Side-chain replacements in a minibinder against a PPPDE domain-containing protein

The target is a PPPDE domain-containing protein from Hypocreales.

Target sequence: MPGETKYKIYVAVHKGDPVDFSKFRHTGLWCVPEDGSSHYYFHVKGLTGAFAFERRKNFDPTTSRTFAKKVRVGKTRHPLTSSELSRQMESVDVLNYDAEFNCQQWVDFALRTLYHAGYLTGEQYDTGLNGMIDATMEAEDEMLA

Starting binder sequence: NPMTDKELYHIIFKANFYVRIVLSMLKKMRAESDEDDEEIDEMIEDLEYIDAILDAMLEELEQ

All structures and effects on binding described here are computed predictions, not measurements.

1. Problem: The starting binder is the first reference, meaning the best design so far, on which each variant is built. What follows from L to Y at position 58, in its second helix? Solution: The replacement is computed to be unfavorable. Tyrosine rests against target R112 as leucine does, but binder F13 loses its contact with that arginine. The larger ring may disturb the packing around R112, and L58 stays.

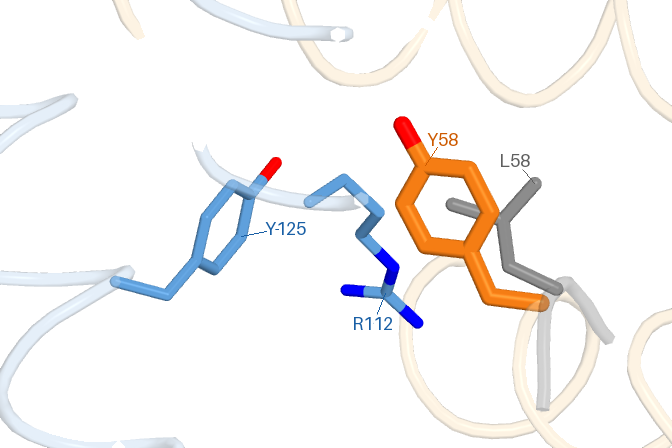
L to Y at position 58 beside target R112 and Y125, with the old side chain in gray, the new one in orange and target residues in blue. In every panel, a dashed line is a polar contact in that particular model; a bond that most other predictions lack is treated as absent in the text.

2. Problem: How does the binder fare with E to Q at position 62, near the end of the second helix? Solution: This variant is computed to be unfavorable. E62 forms a salt bridge with target R112 and a hydrogen bond with target H116, whereas the uncharged glutamine only lies against H116. Binder E59 also shifts its hydrogen bond from target Y115 to H116. Either change could contribute in this setting, and the reference stands.

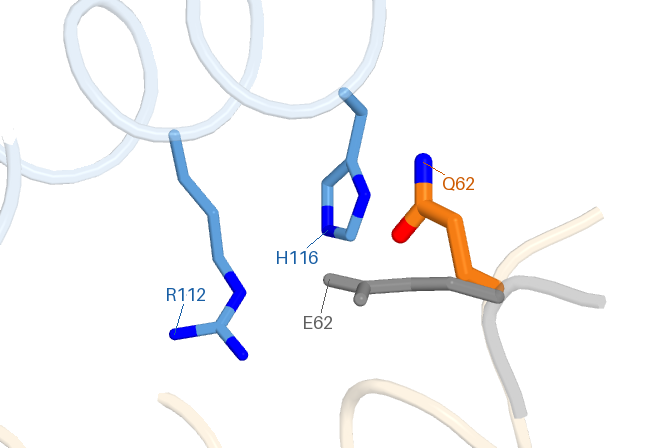
E to Q at position 62, with target R112 and H116.

3. Problem: What is the effect of R to E at position 20, in the first helix? Solution: It is computed to be strongly unfavorable. R20 makes a salt bridge with target D126, hydrogen-bonds to N130 and lies across L129 and I133. The variant cannot be placed reliably on the target, so its contacts are unknown. Repulsion between glutamate and D126 is one plausible factor.

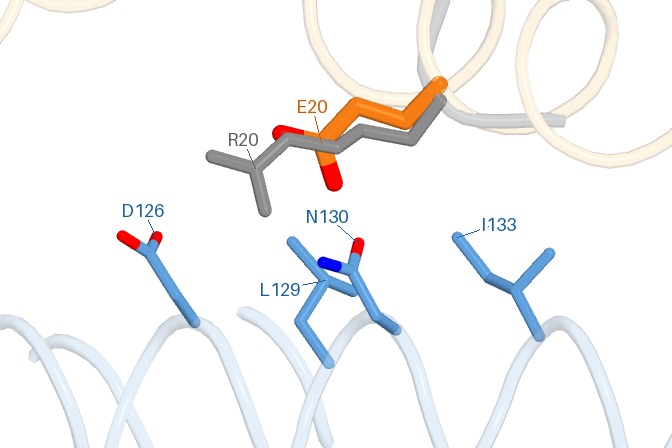
R to E at position 20, overlaid on the reference pose, with target D126, L129, N130 and I133.

4. Problem: What happens with R to K at position 20? Solution: Lysine, too, is computed to be strongly unfavorable, and again no dependable binding arrangement emerges. Positive charge alone therefore seems insufficient. Arginine's longer reach and branched guanidinium group probably let it engage target D126 and N130 together, which a single amino group would do less easily. R20 is retained.

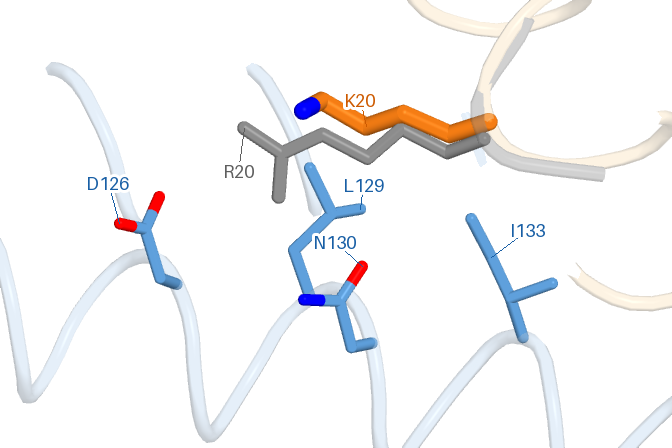
R to K at position 20, with target D126, L129, N130 and I133.

5. Problem: How does Y to V at position 18, in the first helix, compare with the reference? Solution: The change is computed to be neutral and is not kept. Y18 only grazes target E100 and Q105, and valine makes no lasting contact. Binder F17 gains a contact with target M132, without evident benefit. The tyrosine ring appears to contribute little.

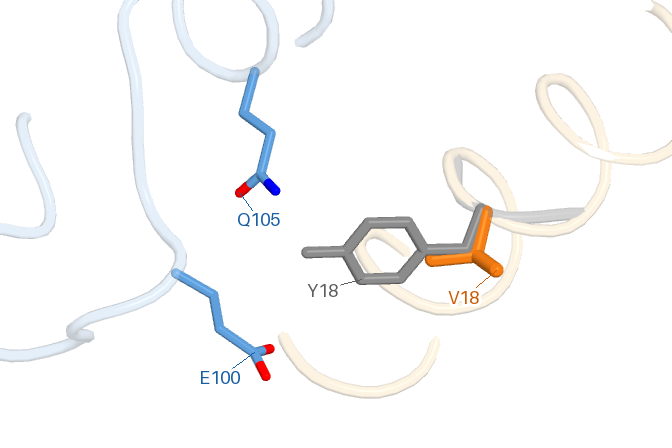
Y to V at position 18, with target E100 and Q105.

6. Problem: A variant combines F to N at position 13, in the first helix, with E to R at position 62. What results? Solution: The pair is computed to be unfavorable. F13 packs against target D108, F109 and R112, while asparagine keeps F109 and hydrogen-bonds to R112. Binder R62 still touches target H116, but the salt bridges from positions 59 and 62 to R112 disappear, and binder R20 now sits near that positive charge. Binder Y9 gains a hydrogen bond to H116, and binder H10 gains packing with target D93. Neither replacement can be blamed separately, and both are dropped.

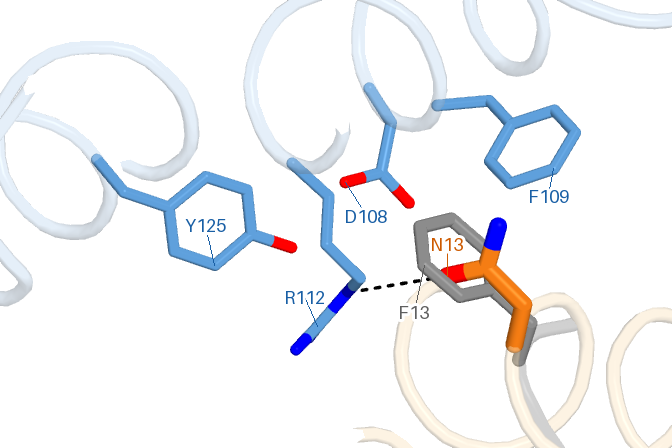
F to N at position 13, with target D108, F109, R112 and Y125.

7. Problem: What does Y to R at position 18 do? Solution: Arginine here is computed to be unfavorable, so Y18 remains. A marginal contact becomes a salt bridge with target E100, and binder F17 again reaches target M132. These gains do not explain the result, but they show that an added salt bridge need not improve predicted binding.

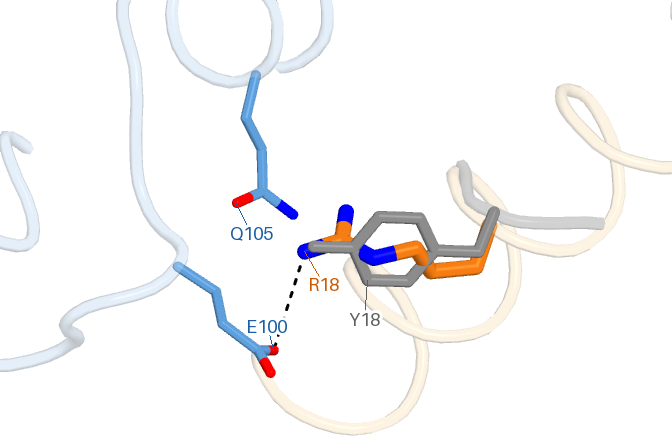
Y to R at position 18, with target E100 and Q105.

8. Problem: What is the outcome of F to M at position 13? Solution: The replacement is computed to be favorable, and this variant becomes the reference. Methionine lies against the same target residues as phenylalanine: D108, F109 and R112. Elsewhere, binder H10 gains packing with target D93, and binder R20 loses touch with target I133. A flexible nonpolar chain may fit this spot better than a rigid ring.

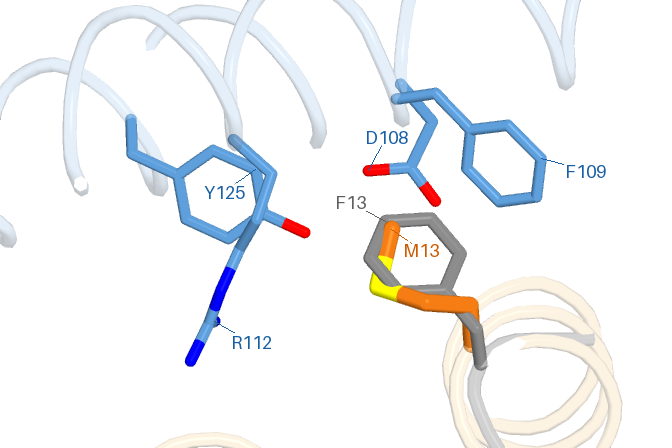
F to M at position 13, with target D108, F109, R112 and Y125.

9. Problem: With M13 in place, how does F to W at position 17, one helical turn along, fare? Solution: Tryptophan is computed to be unfavorable. It retains phenylalanine's contacts with target Q104, Q105, D108, L129 and I133 and adds M132, while binder Y18 gains a hydrogen bond to target E100. No lost contact accounts for the outcome, although the larger ring may fit with some strain. F17 stays.

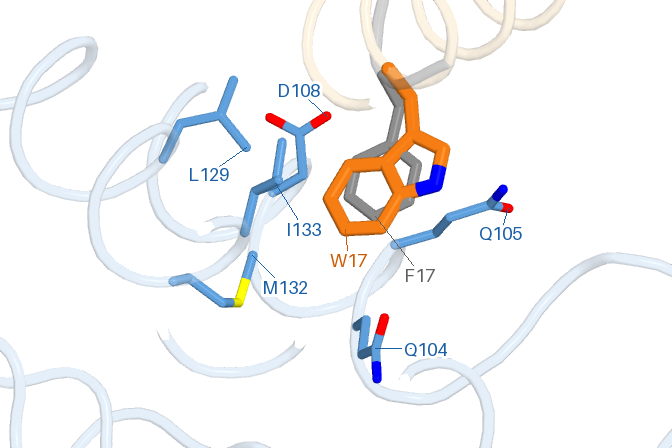
F to W at position 17, with target Q104, Q105, D108, L129, M132 and I133.

10. Problem: What comes of pairing K to L at position 6, early in the first helix, with L to F at position 58? Solution: Together they are computed to be unfavorable, and neither is kept. The salt bridge from K6 to target D93 gives way to a glancing contact. F58 still meets target R112, but binder D55 and E59 lose their salt bridges to it, and E59 stops packing against target Y115. New contacts from binder Y9 to R112 and from binder K28 to the target M137 backbone apparently do not compensate. Disruption around R112 is a plausible cause, though the replacements are not tested separately.

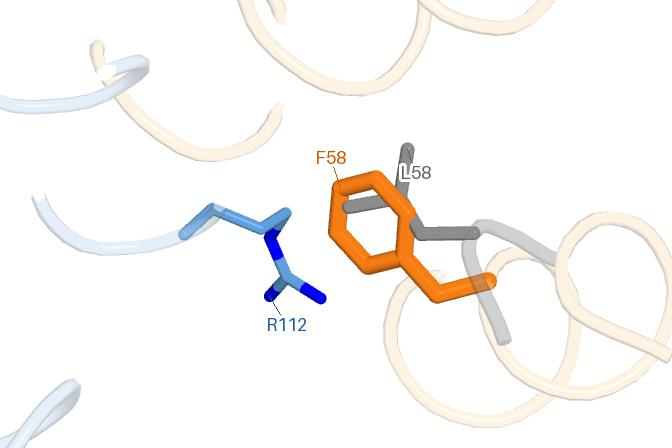
L to F at position 58, with target R112.

11. Problem: How does the design respond to K to F at position 6? Solution: The effect is computed to be neutral, leaving K6 in the reference. Phenylalanine rests against target D93 in place of the salt bridge, and binder H10 loses its hydrogen bond to target Y97. A charge at position 6 thus seems dispensable.

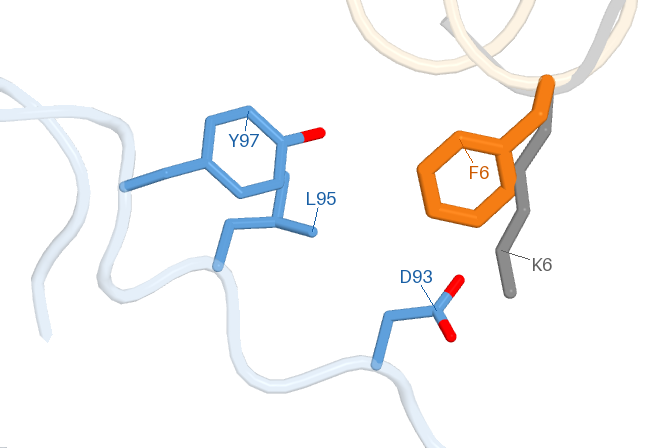
K to F at position 6, with target D93, L95 and Y97.

12. Problem: What follows from R to Y at position 20? Solution: This variant is computed to be unfavorable and is set aside. Tyrosine hydrogen-bonds to target D126 and packs against D126, L129, N130 and I133, but arginine's salt bridge and its hydrogen bond to N130 are gone. Taken with variants 3 and 4, this suggests that the site prefers arginine's combination of charge and shape.

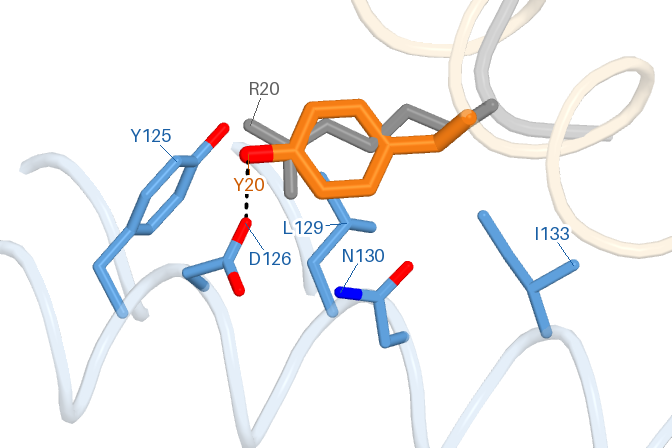
R to Y at position 20, with target Y125, D126, L129, N130 and I133.

13. Problem: What is the effect of E to Y at position 62? Solution: It is computed to make little difference, and E62 remains. Tyrosine stays against target H116 but gives up the backbone hydrogen bond there and the salt bridge with target R112. Binder Y9 gains a hydrogen bond to H116, while binder R20 comes near the similarly charged R112. The gains and losses may roughly cancel.

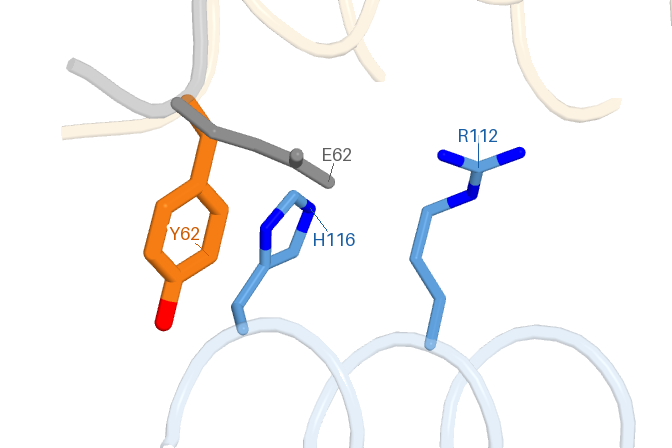
E to Y at position 62, with target R112 and H116.

14. Problem: The first helix receives both N to R at position 16 and Y to F at position 18. How does the variant fare? Solution: The combination is computed to be favorable, and both replacements enter the reference. N16 only brushes target Y125 and L129, whereas arginine hydrogen-bonds to Y125, despite lying near the positive target R112. F18 makes no persistent contact. Binder F17 gains packing with target M132, and binder R20 regains target I133. The new hydrogen bond may help, but neither replacement can take the credit alone.

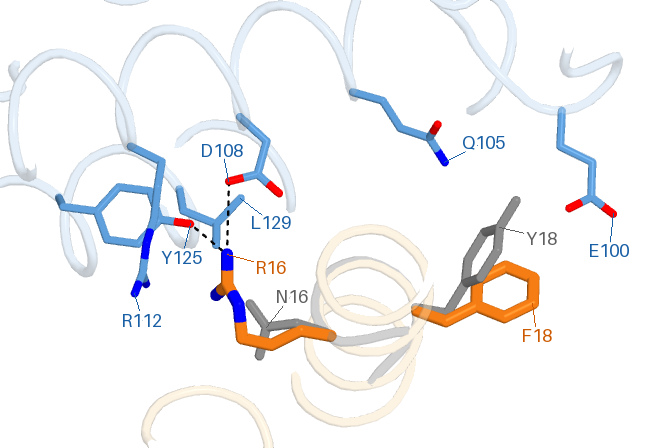
N to R at position 16 and Y to F at position 18, with target E100, Q105, D108, R112, Y125 and L129.

15. Problem: What happens with H to R at position 10, in the first helix? Solution: The replacement is computed to be unfavorable. H10 hydrogen-bonds to target D93 and Y97 and packs against D93, L95 and F109. Arginine forms a salt bridge with D93 and keeps the L95 and Y97 contacts, but no longer meets F109. Its length or charge may suit this site poorly, and H10 is retained.

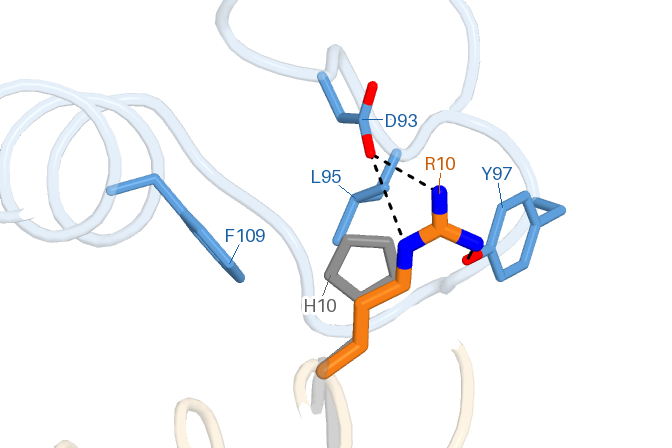
H to R at position 10, with target D93, L95, Y97 and F109.

16. Problem: How does K to R at position 28, late in the first helix, compare? Solution: This exchange is computed to be neutral and is not carried forward. Lysine has no stable partner on the target, while arginine hydrogen-bonds to the backbone of target D134 and leans on M137. Contacts at this edge of the interface may be too exposed to add much.

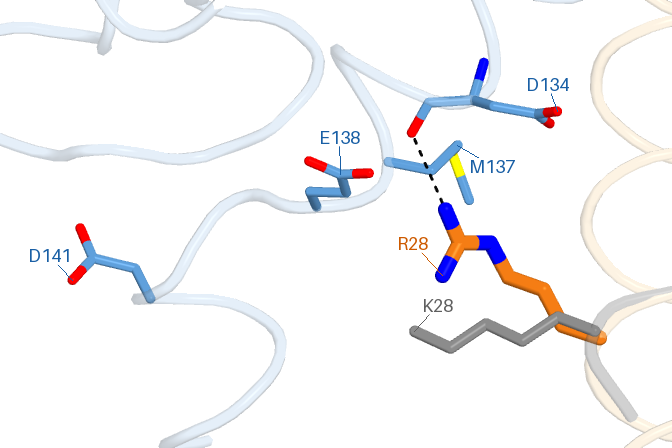
K to R at position 28, with target D134, M137, E138 and D141.

17. Problem: What does H to Q at position 10 do? Solution: Glutamine is computed to be neutral, so the reference is unchanged. It preserves the hydrogen bonds to target D93 and Y97 and the packing against L95, while losing the packing against D93 and F109. Since arginine also loses F109, that loss alone is unlikely to explain variant 15. A moderately sized polar side chain appears sufficient.

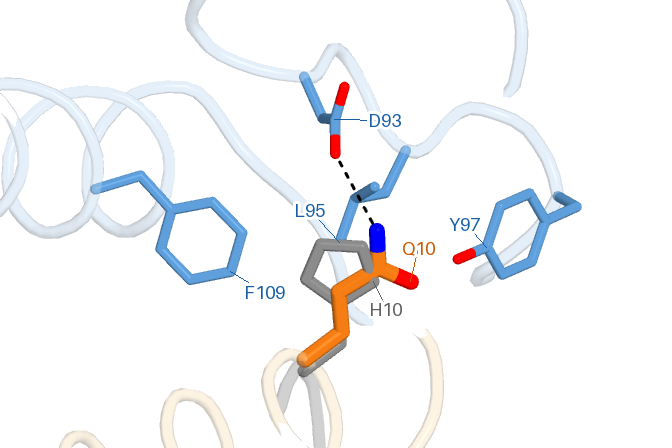
H to Q at position 10, with target D93, L95, Y97 and F109.

18. Problem: What is the outcome of K to M at position 14, in the first helix? Solution: Methionine is computed to be favorable and joins the reference. K14 forms salt bridges with D98 and E100 in a target loop. M14 instead nestles against target E100, F101, Q105 and F109. Exposed salt bridges often yield little because water competes for the charges, so covering the two aromatic rings is plausibly worth more.

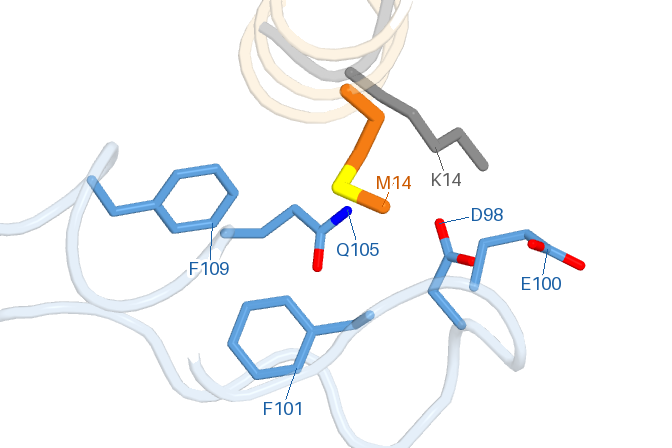
K to M at position 14, with target D98, E100, F101, Q105 and F109.

19. Problem: On the present reference, what follows from E to Q at position 62? Solution: Here the replacement is computed to be neutral, and it is not adopted. Glutamine trades the salt bridge with target R112 for a hydrogen bond and packing, and stays against target H116 without the backbone hydrogen bond. Binder Y9 also meets R112. In variant 2 glutamine makes no contact with R112, which may explain why the same replacement fares differently in the two backgrounds.

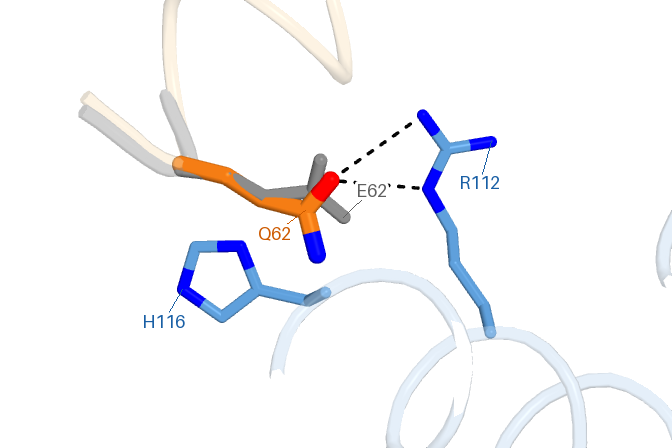
E to Q at position 62, with target R112 and H116.

The best design overall is variant 18, which carries M13, M14, R16 and F18. Relative to the start it is computed to be strongly favorable, and its interface is predicted with confidence.

Final binder sequence: NPMTDKELYHIIMMARFFVRIVLSMLKKMRAESDEDDEEIDEMIEDLEYIDAILDAMLEELEQ

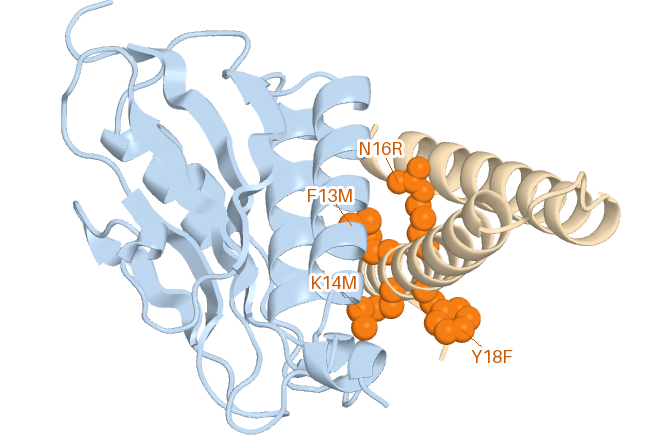
The whole final complex, with the target in pale blue, the binder in pale orange and the side chains that differ from the start as orange spheres.

The predictions favor a first helix with a nonpolar center flanked by polar contacts. Methionines at binder positions 13 and 14 suit the surface around target F109, and phenylalanine is preferred to tryptophan at position 17, beside target L129, M132 and I133. Position 20 calls for arginine facing target D126 and N130, as glutamate, lysine and tyrosine all lower predicted binding. Position 10 accepts histidine or glutamine for hydrogen bonds to target D93 and Y97. Binder R16 and F18 are favored as a pair, although the hydrogen bond to target Y125 does not persist in the final model. Binder I21, S24 and M25 also touch the target but are untested.

On the second helix, the predictions favor keeping L58 and the acidic D55 and E59 around target R112, though these two acids are never replaced directly. Binder position 62 tolerates glutamine or tyrosine in some backgrounds, and the single replacements at positions 6 and 28 change little. The predictions argue against aromatic rings at position 58, against arginine at positions 10 and 18, and against assuming that an extra contact makes a better design.